Substitution variants of a minibinder against a bacterial DUF1573 domain-containing protein

Target, a bacterial DUF1573 domain-containing protein: MKKIFSVLFIAFSLVTFVSAQEVANGPAITLDKTIHDYGTITQGANGACEFIVTNSGTEPLIISRCKGSCGCTVPKCDKDPIMPGATSEISVKYDTKRIGPINKSVTITSNATNEPTKVIRIKGKVEAKDLGASSGVPVKQPSNGAPTNK

Starting minibinder: SERLRRRMERRMEEFFRENGGDANAREMALRAIDFLLQLVDEDPEITEDDAMDLFLRFLAYMAIYMEQQRQNQ

In silico complex, binder last:
Amino acid sequence: MKKIFSVLFIAFSLVTFVSAQEVANGPAITLDKTIHDYGTITQGANGACEFIVTNSGTEPLIISRCKGSCGCTVPKCDKDPIMPGATSEISVKYDTKRIGPINKSVTITSNATNEPTKVIRIKGKVEAKDLGASSGVPVKQPSNGAPTNK
Amino acid sequence: SERLRRRMERRMEEFFRENGGDANAREMALRAIDFLLQLVDEDPEITEDDAMDLFLRFLAYMAIYMEQQRQNQ
């Protein structure tokens, strides 16, 4: 029992060193941002945004799938591998006819060794288009334009 | 499946026979095969033809990768 303490200490140190060395190899996914903030937008506004993927690793990166958390959030990813140091764009389109807060995610599945399942997010708020955006007074019939028809 | 693996490995072997490659390049291709086979097993929306298409795209880019490695030596 007294020797268990020493074994745990040595094992911890070995794991730390090995982990640091192996993180540098293989395909790796890195993004310019992990959250896109639309801010406050009007209903029907353009809901498109883009995330830039970089293969920060040493081997070709294959993105096999991009899936939104709802049908309201539609990603598009390139099937071609991303060579080391190269970039690709992930397009995301949000359905801005939906009024209210935006808090959705896209899950990116790849052969990346750093994050084989990467989650990116969109946030913001869709406000209702003012029903009276022209805010006109409803047109009433003229008080003096009485039709003669009964 | 075992049939899909054999298809991928056959194309991999043909690729390396025509283009050369070292043990590291072969290991990368084998890791790509393992990834794509797992993908077909886990994702019902991915067909064997989809996985094969992804692998053929990988091989097409592998030649570029191998040439870059030669030039960086």

All structures and binding outcomes described here were computed rather than measured experimentally.

Variant 1. The E45D/I46N variant was predicted to bind about as tightly as the starting design, which remained the current lead. In the binder's loop, the shorter D45 preserved the salt bridge to target R65, and N46, like isoleucine, only grazed target S64. Binder Y65 lost its contacts with target T58 and P60 at no evident cost.

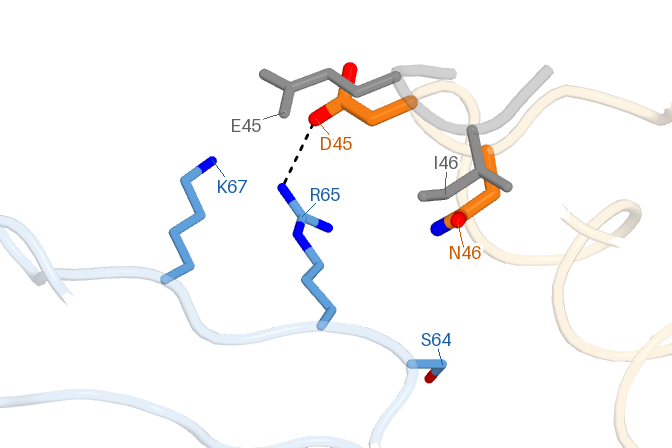
E45D and I46N beside target S64, R65 and K67, with old side chains in gray, new ones in orange and target residues in blue. Dashes in these pictures mark polar contacts in a single prediction; the text counts only contacts that most of the models share.

Variant 2. With A32L and D43S, the modelled complex weakened, and neither was kept. L32, on binder helix 2, rested against target I62, which alanine had scarcely reached, but S43 gave up the salt bridge to target R65. Binder Y65 lost the same contacts as in variant 1, so the missing charge or the added bulk seemed a likelier cause.

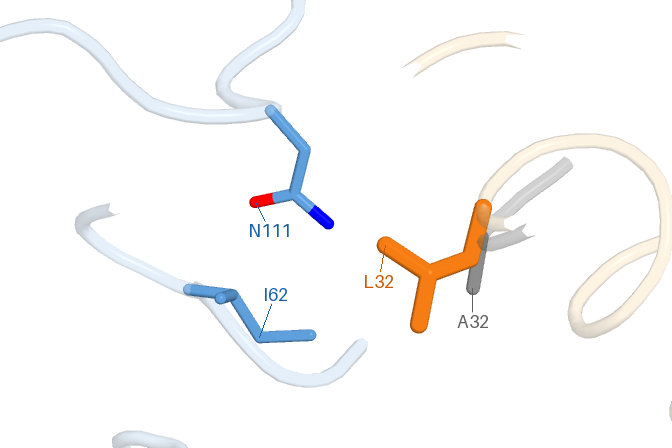
A32L with target I62 and N111.

Variant 3. The computed interface for E45W/Y65Q ranked below that of the current lead. W45 lay against target R65 but could not replace the salt bridge. On binder helix 3, Y65 had hydrogen-bonded to the backbone of target T58 and covered T58, E59, P60, M83 and P84, whereas Q65 only brushed M83. Either loss could have outweighed a new contact between binder L54 and target I62.

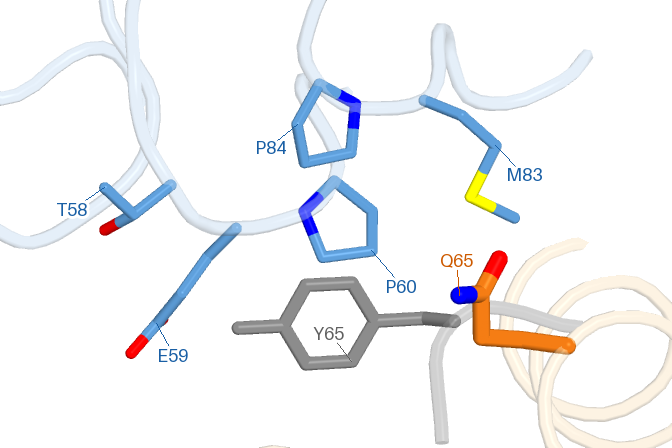
Y65Q with target T58, E59, P60, M83 and P84.

Variant 4. The A32M/Y65L variant was predicted to bind far less tightly than the current lead. It could not be placed reliably on the target, so its contacts were unknown. Methionine may have crowded target I62, or leucine may have been a poor substitute for a flat ring spanning target P60, M83 and P84.

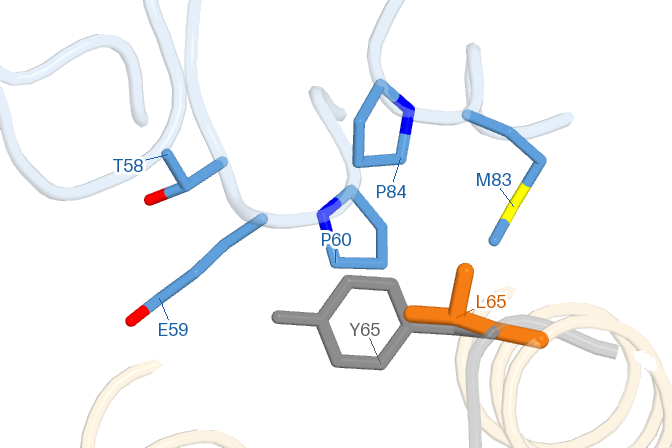
Y65L overlaid on the earlier design's pose, with target T58, E59, P60, M83 and P84.

Variant 5. Owing to D43G and L54S, the modelled complex weakened greatly. G43 lost the salt bridge to target R65, and S54 gave up leucine's contact with target K79, only skimming I62. Binder L39 and Y65 also withdrew from target S64 and T58, respectively, suggesting that the loss of charge and nonpolar bulk loosened the wider interface.

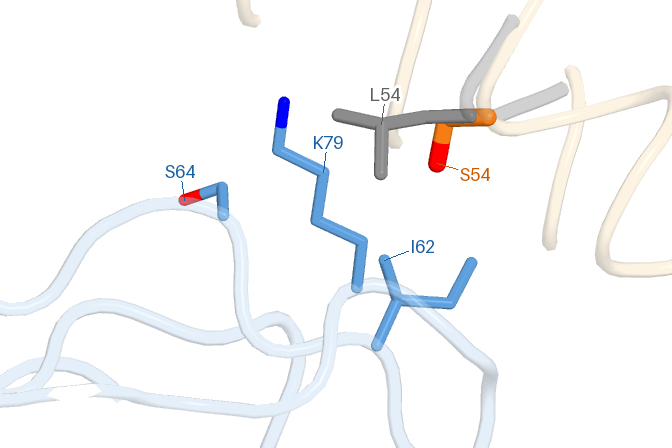
L54S with target I62, S64 and K79.

Variant 6. The predicted interface for F35L/Y61N was far worse than that of the current lead, with no dependable binding mode. Binder F35 had covered target I62, S64, S110 and N111, while Y61 had hydrogen-bonded to target D80 and lain against D80, P81 and M83. The smaller side chains probably could not fill both sites, although their effects were not separated.

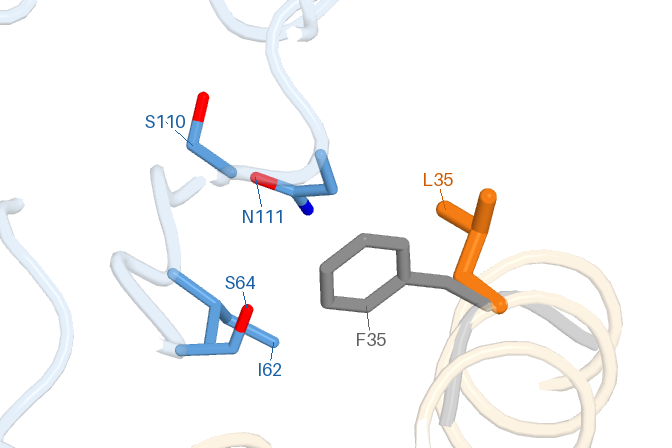
F35L overlaid on the earlier design's pose, with target I62, S64, S110 and N111.

Variant 7. The L54F/Y65F variant was predicted to bind more tightly and became the current lead. Where binder L54 had met only target K79, F54 also reached I62 and S64. F65, lacking the hydroxyl, lost the hydrogen bond to target T58 and retained only the M83 contact. Broader packing at position 54 was a possible source of the gain, but neither substitution was tested alone.

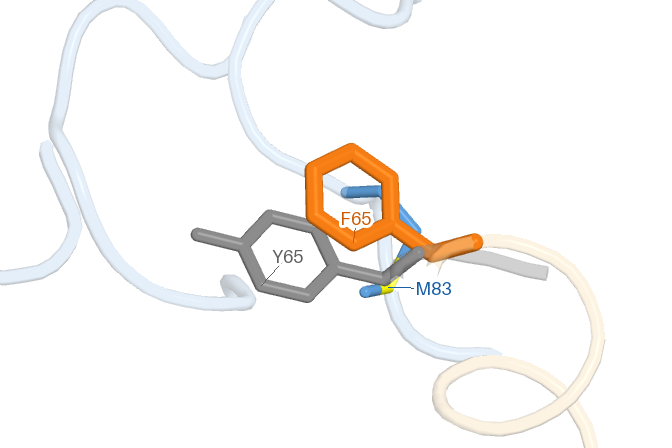
Y65F with target M83, the old binder overlaid on the new pose.

Variant 8. With F35L and F65E, the modelled complex weakened sharply and had no well-defined arrangement. The substitutions removed the rings that had met target I62 and M83, and glutamate would bring a charge to a largely nonpolar patch near target E59. Both F35L variants had thus fared badly, though each also lacked a second aromatic residue.

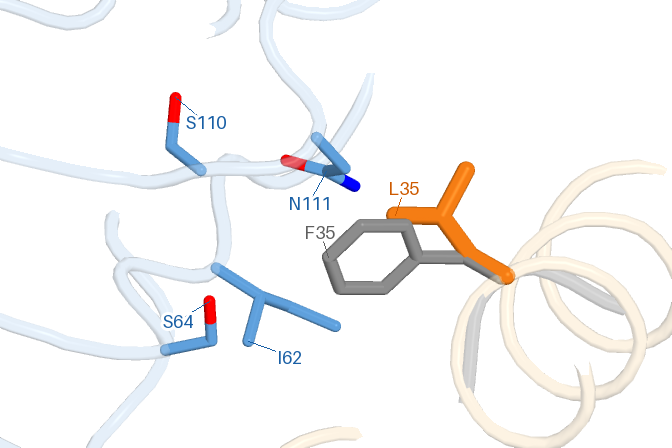
F35L superposed on the earlier design's pose, with target I62, S64, S110 and N111.

Variant 9. The computed interface for D53Q was worse than that of the current lead. Binder D53 had made only marginal contact with target K79, and Q53 made no lasting contact. Packing therefore explained little, but the aspartate may have attracted the lysine at a distance.

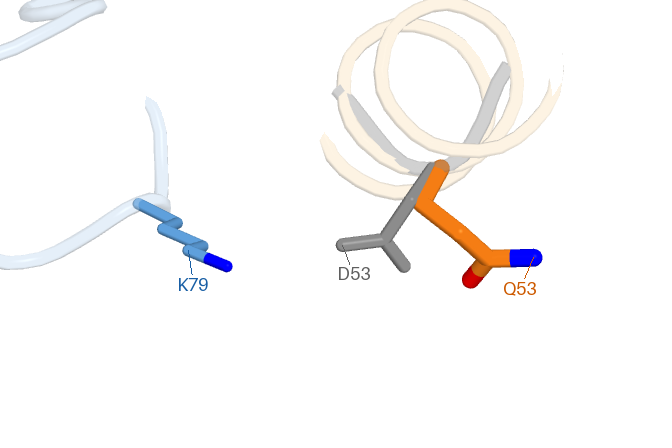
D53Q with target K79.

Variant 10. The R31M/F54I variant was predicted to bind far less tightly than the current lead and yielded no reliable structure of the complex. Methionine could not reproduce the salt bridge from binder R31 to target E59. The β-branched isoleucine may also have fitted poorly where F54 had spanned target I62, S64 and K79.

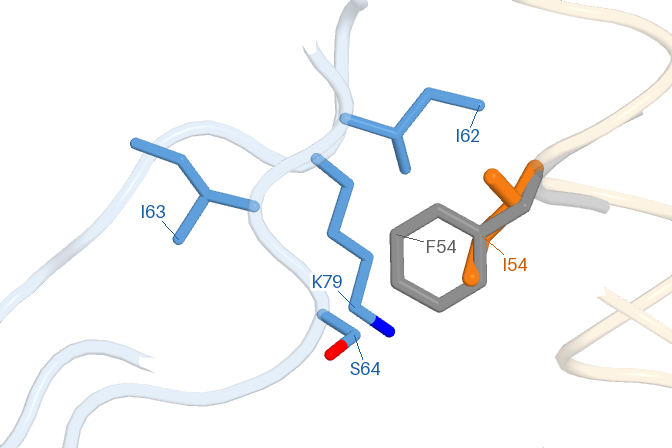
F54I overlaid on the earlier design's pose, with target I62, I63, S64 and K79.

Variant 11. Owing to F54D alone, the modelled complex weakened greatly. D54 traded the ring's packing for a salt bridge to target K79, while binder F35 lost contact with target I62, and binder L39 with target S64. New contacts elsewhere, including a salt bridge from binder E45 to target K67, did not compensate. Position 54 appeared to need nonpolar bulk more than a complementary charge.

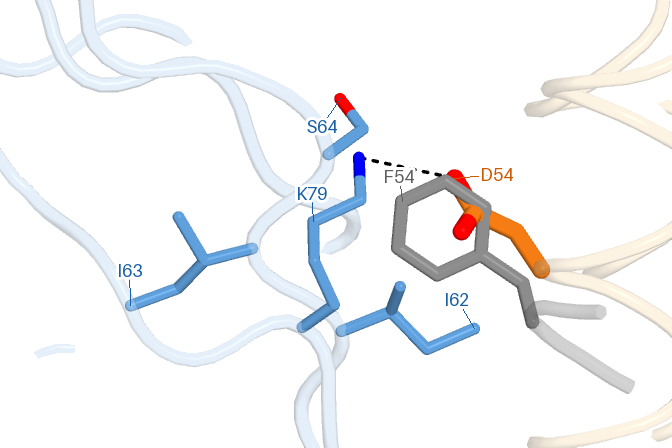
F54D with target I62, I63, S64 and K79.

Variant 12. The predicted interface for F54L/F58M ranked far below that of the current lead, and the binder's placement was uncertain. Position 54 reverted to its starting leucine, while a flexible methionine replaced the ring that had rested on target P60. Removing two neighbouring rings may have left helix 3 without a well-shaped packing surface.

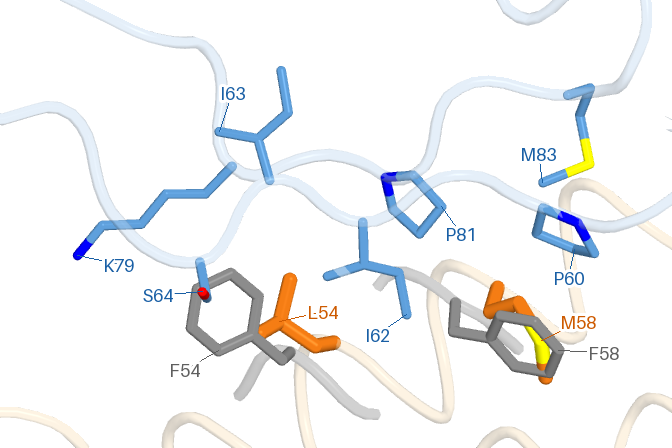
F54L and F58M with target P60, I62, I63, S64, K79, P81 and M83.

Variant 13. The L37A/F54L variant was predicted to bind about as tightly as the current lead and was not carried forward. Binder position 37 had no persistent contact with either side chain, and L54 here reached target I62, S64 and K79, as F54 had. This tolerance of leucine implicated F58M, alone or in combination, in variant 12, and cautioned against crediting variant 7 to L54F alone.

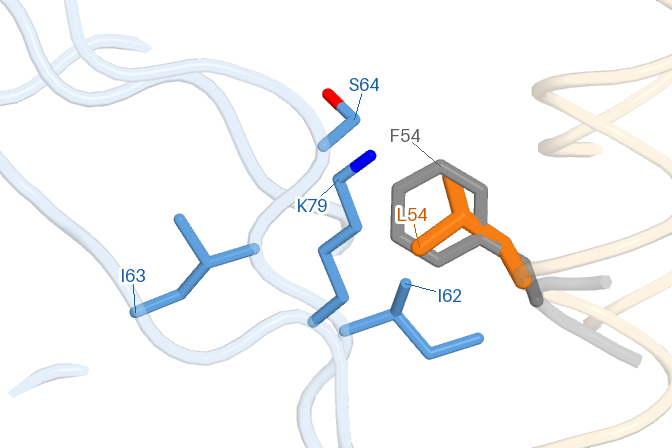
F54L with target I62, I63, S64 and K79.

Variant 14. With R57E and Y61H, the modelled complex became much weaker, and no trustworthy placement emerged. Both binder residues had engaged target D80, R57 through a salt bridge and Y61 through a hydrogen bond. Glutamate would be expected to repel that aspartate, and histidine may have been too short to stand in for tyrosine.

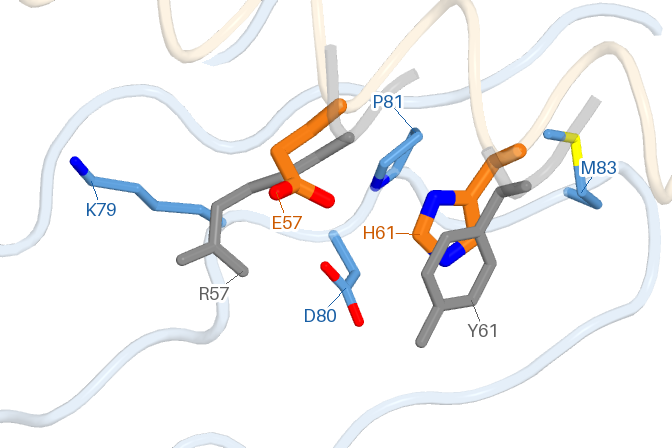
R57E and Y61H with target K79, D80, P81 and M83.

Variant 15. The computed interface for L39Y/R57N was far worse than that of the current lead. Y39 kept leucine's contact with target S64, added a hydrogen bond to its backbone and reached target R65. N57 hydrogen-bonded to target D80 but lost arginine's salt bridge and its packing against K79 and D80. That loss seemed the likelier cause, although a penalty from the bulky tyrosine was not excluded.

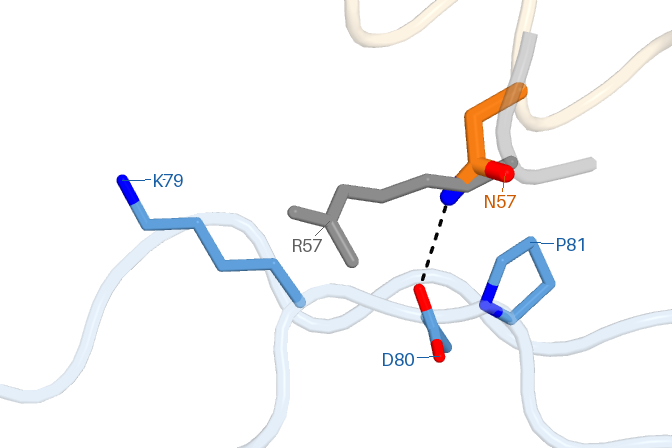
R57N with target K79, D80 and P81.

Variant 16. The M28I variant was predicted to bind more tightly and became the current lead. On binder helix 2, I28 lay against target E59, as methionine had, while binder F65 shifted from target M83 to E59 and P60. The less flexible isoleucine may have seated this end of the binder better, though its own contacts did not explain the gain.

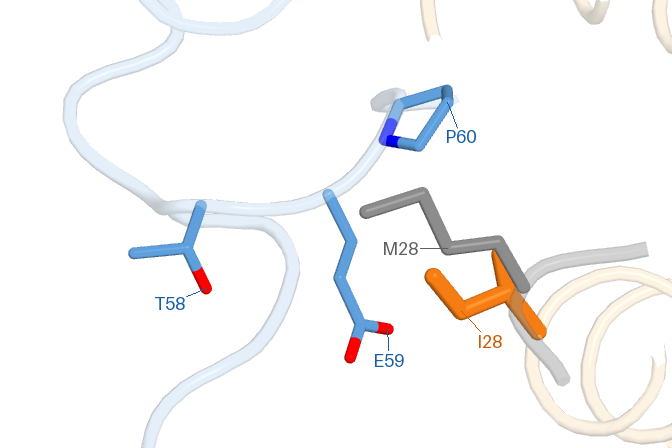
M28I with target T58, E59 and P60.

Variant 17. Owing to L39Q and F58H, the modelled complex strengthened, and both entered the current lead. Q39 stayed against target S64 and added a hydrogen bond to it, which leucine could not form. H58 kept a ring against target I62 but lost the P60 contact. Pairing an amide with the polar serine plausibly helped, but the two substitutions were not tested separately.

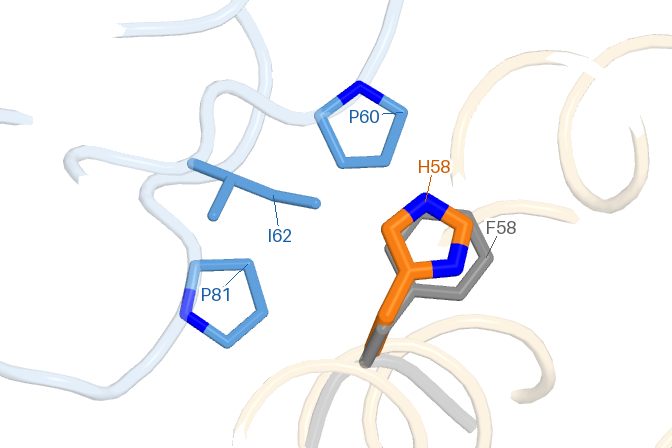
F58H with target P60, I62 and P81.

Variant 18. The predicted interface for L30D/I46V was about equal to that of the current lead, which was retained. Binder position 30 did not engage the target before or after. The shorter V46 lost most of isoleucine's contact with target S64, suggesting that this contact contributed little.

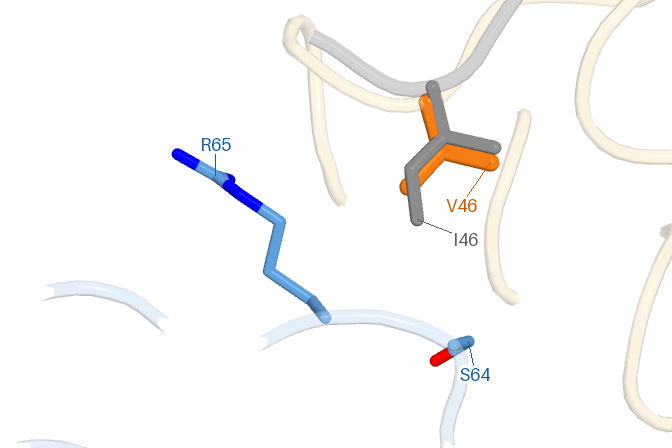
I46V with target S64 and R65.

The best design overall was variant 17, which carried M28I, L39Q, L54F, F58H and Y65F. Its interface was modelled with confidence, and its predicted binding ranked far above that of the starting design.

Final sequence: SERLRRRMERRMEEFFRENGGDANAREIALRAIDFLLQQVDEDPEITEDDAMDFFLRHLAYMAIFMEQQRQNQ

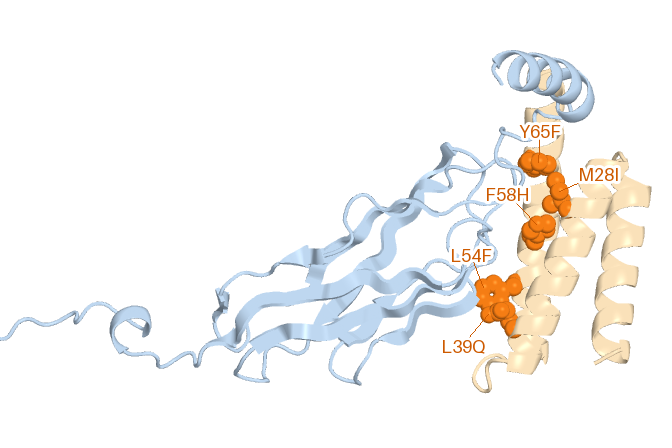
The whole final complex, with the target in pale blue, the binder in pale orange and side chains that differ from the start as orange spheres.

Taken together, the predictions favored a binder that covered target I62 and S64 with large side chains: F35, phenylalanine or leucine at position 54, and a ring at 58. Histidine served at 58 when paired with Q39, a hydrogen-bond partner for target S64. Against the target's loops, they favored binder Y61 on D80, P81 and M83, an aromatic residue at binder position 65 near P60 and P84, and isoleucine over methionine at 28, beside target E59. Complementary charges surrounded this packing: binder R31 with target E59, binder D43 and an acidic residue at 45 with target R65, binder R57 with target D80 and, more loosely, binder D53 near target K79.

The clearest changes to avoid, each tested alone, were F54D and D53Q. Paired substitutions also argued against removing the salt bridges or placing non-aromatic residues at binder positions 35, 58, 61 and 65, whereas the changes tried at 30, 37 and 46 appeared to matter little to predicted binding.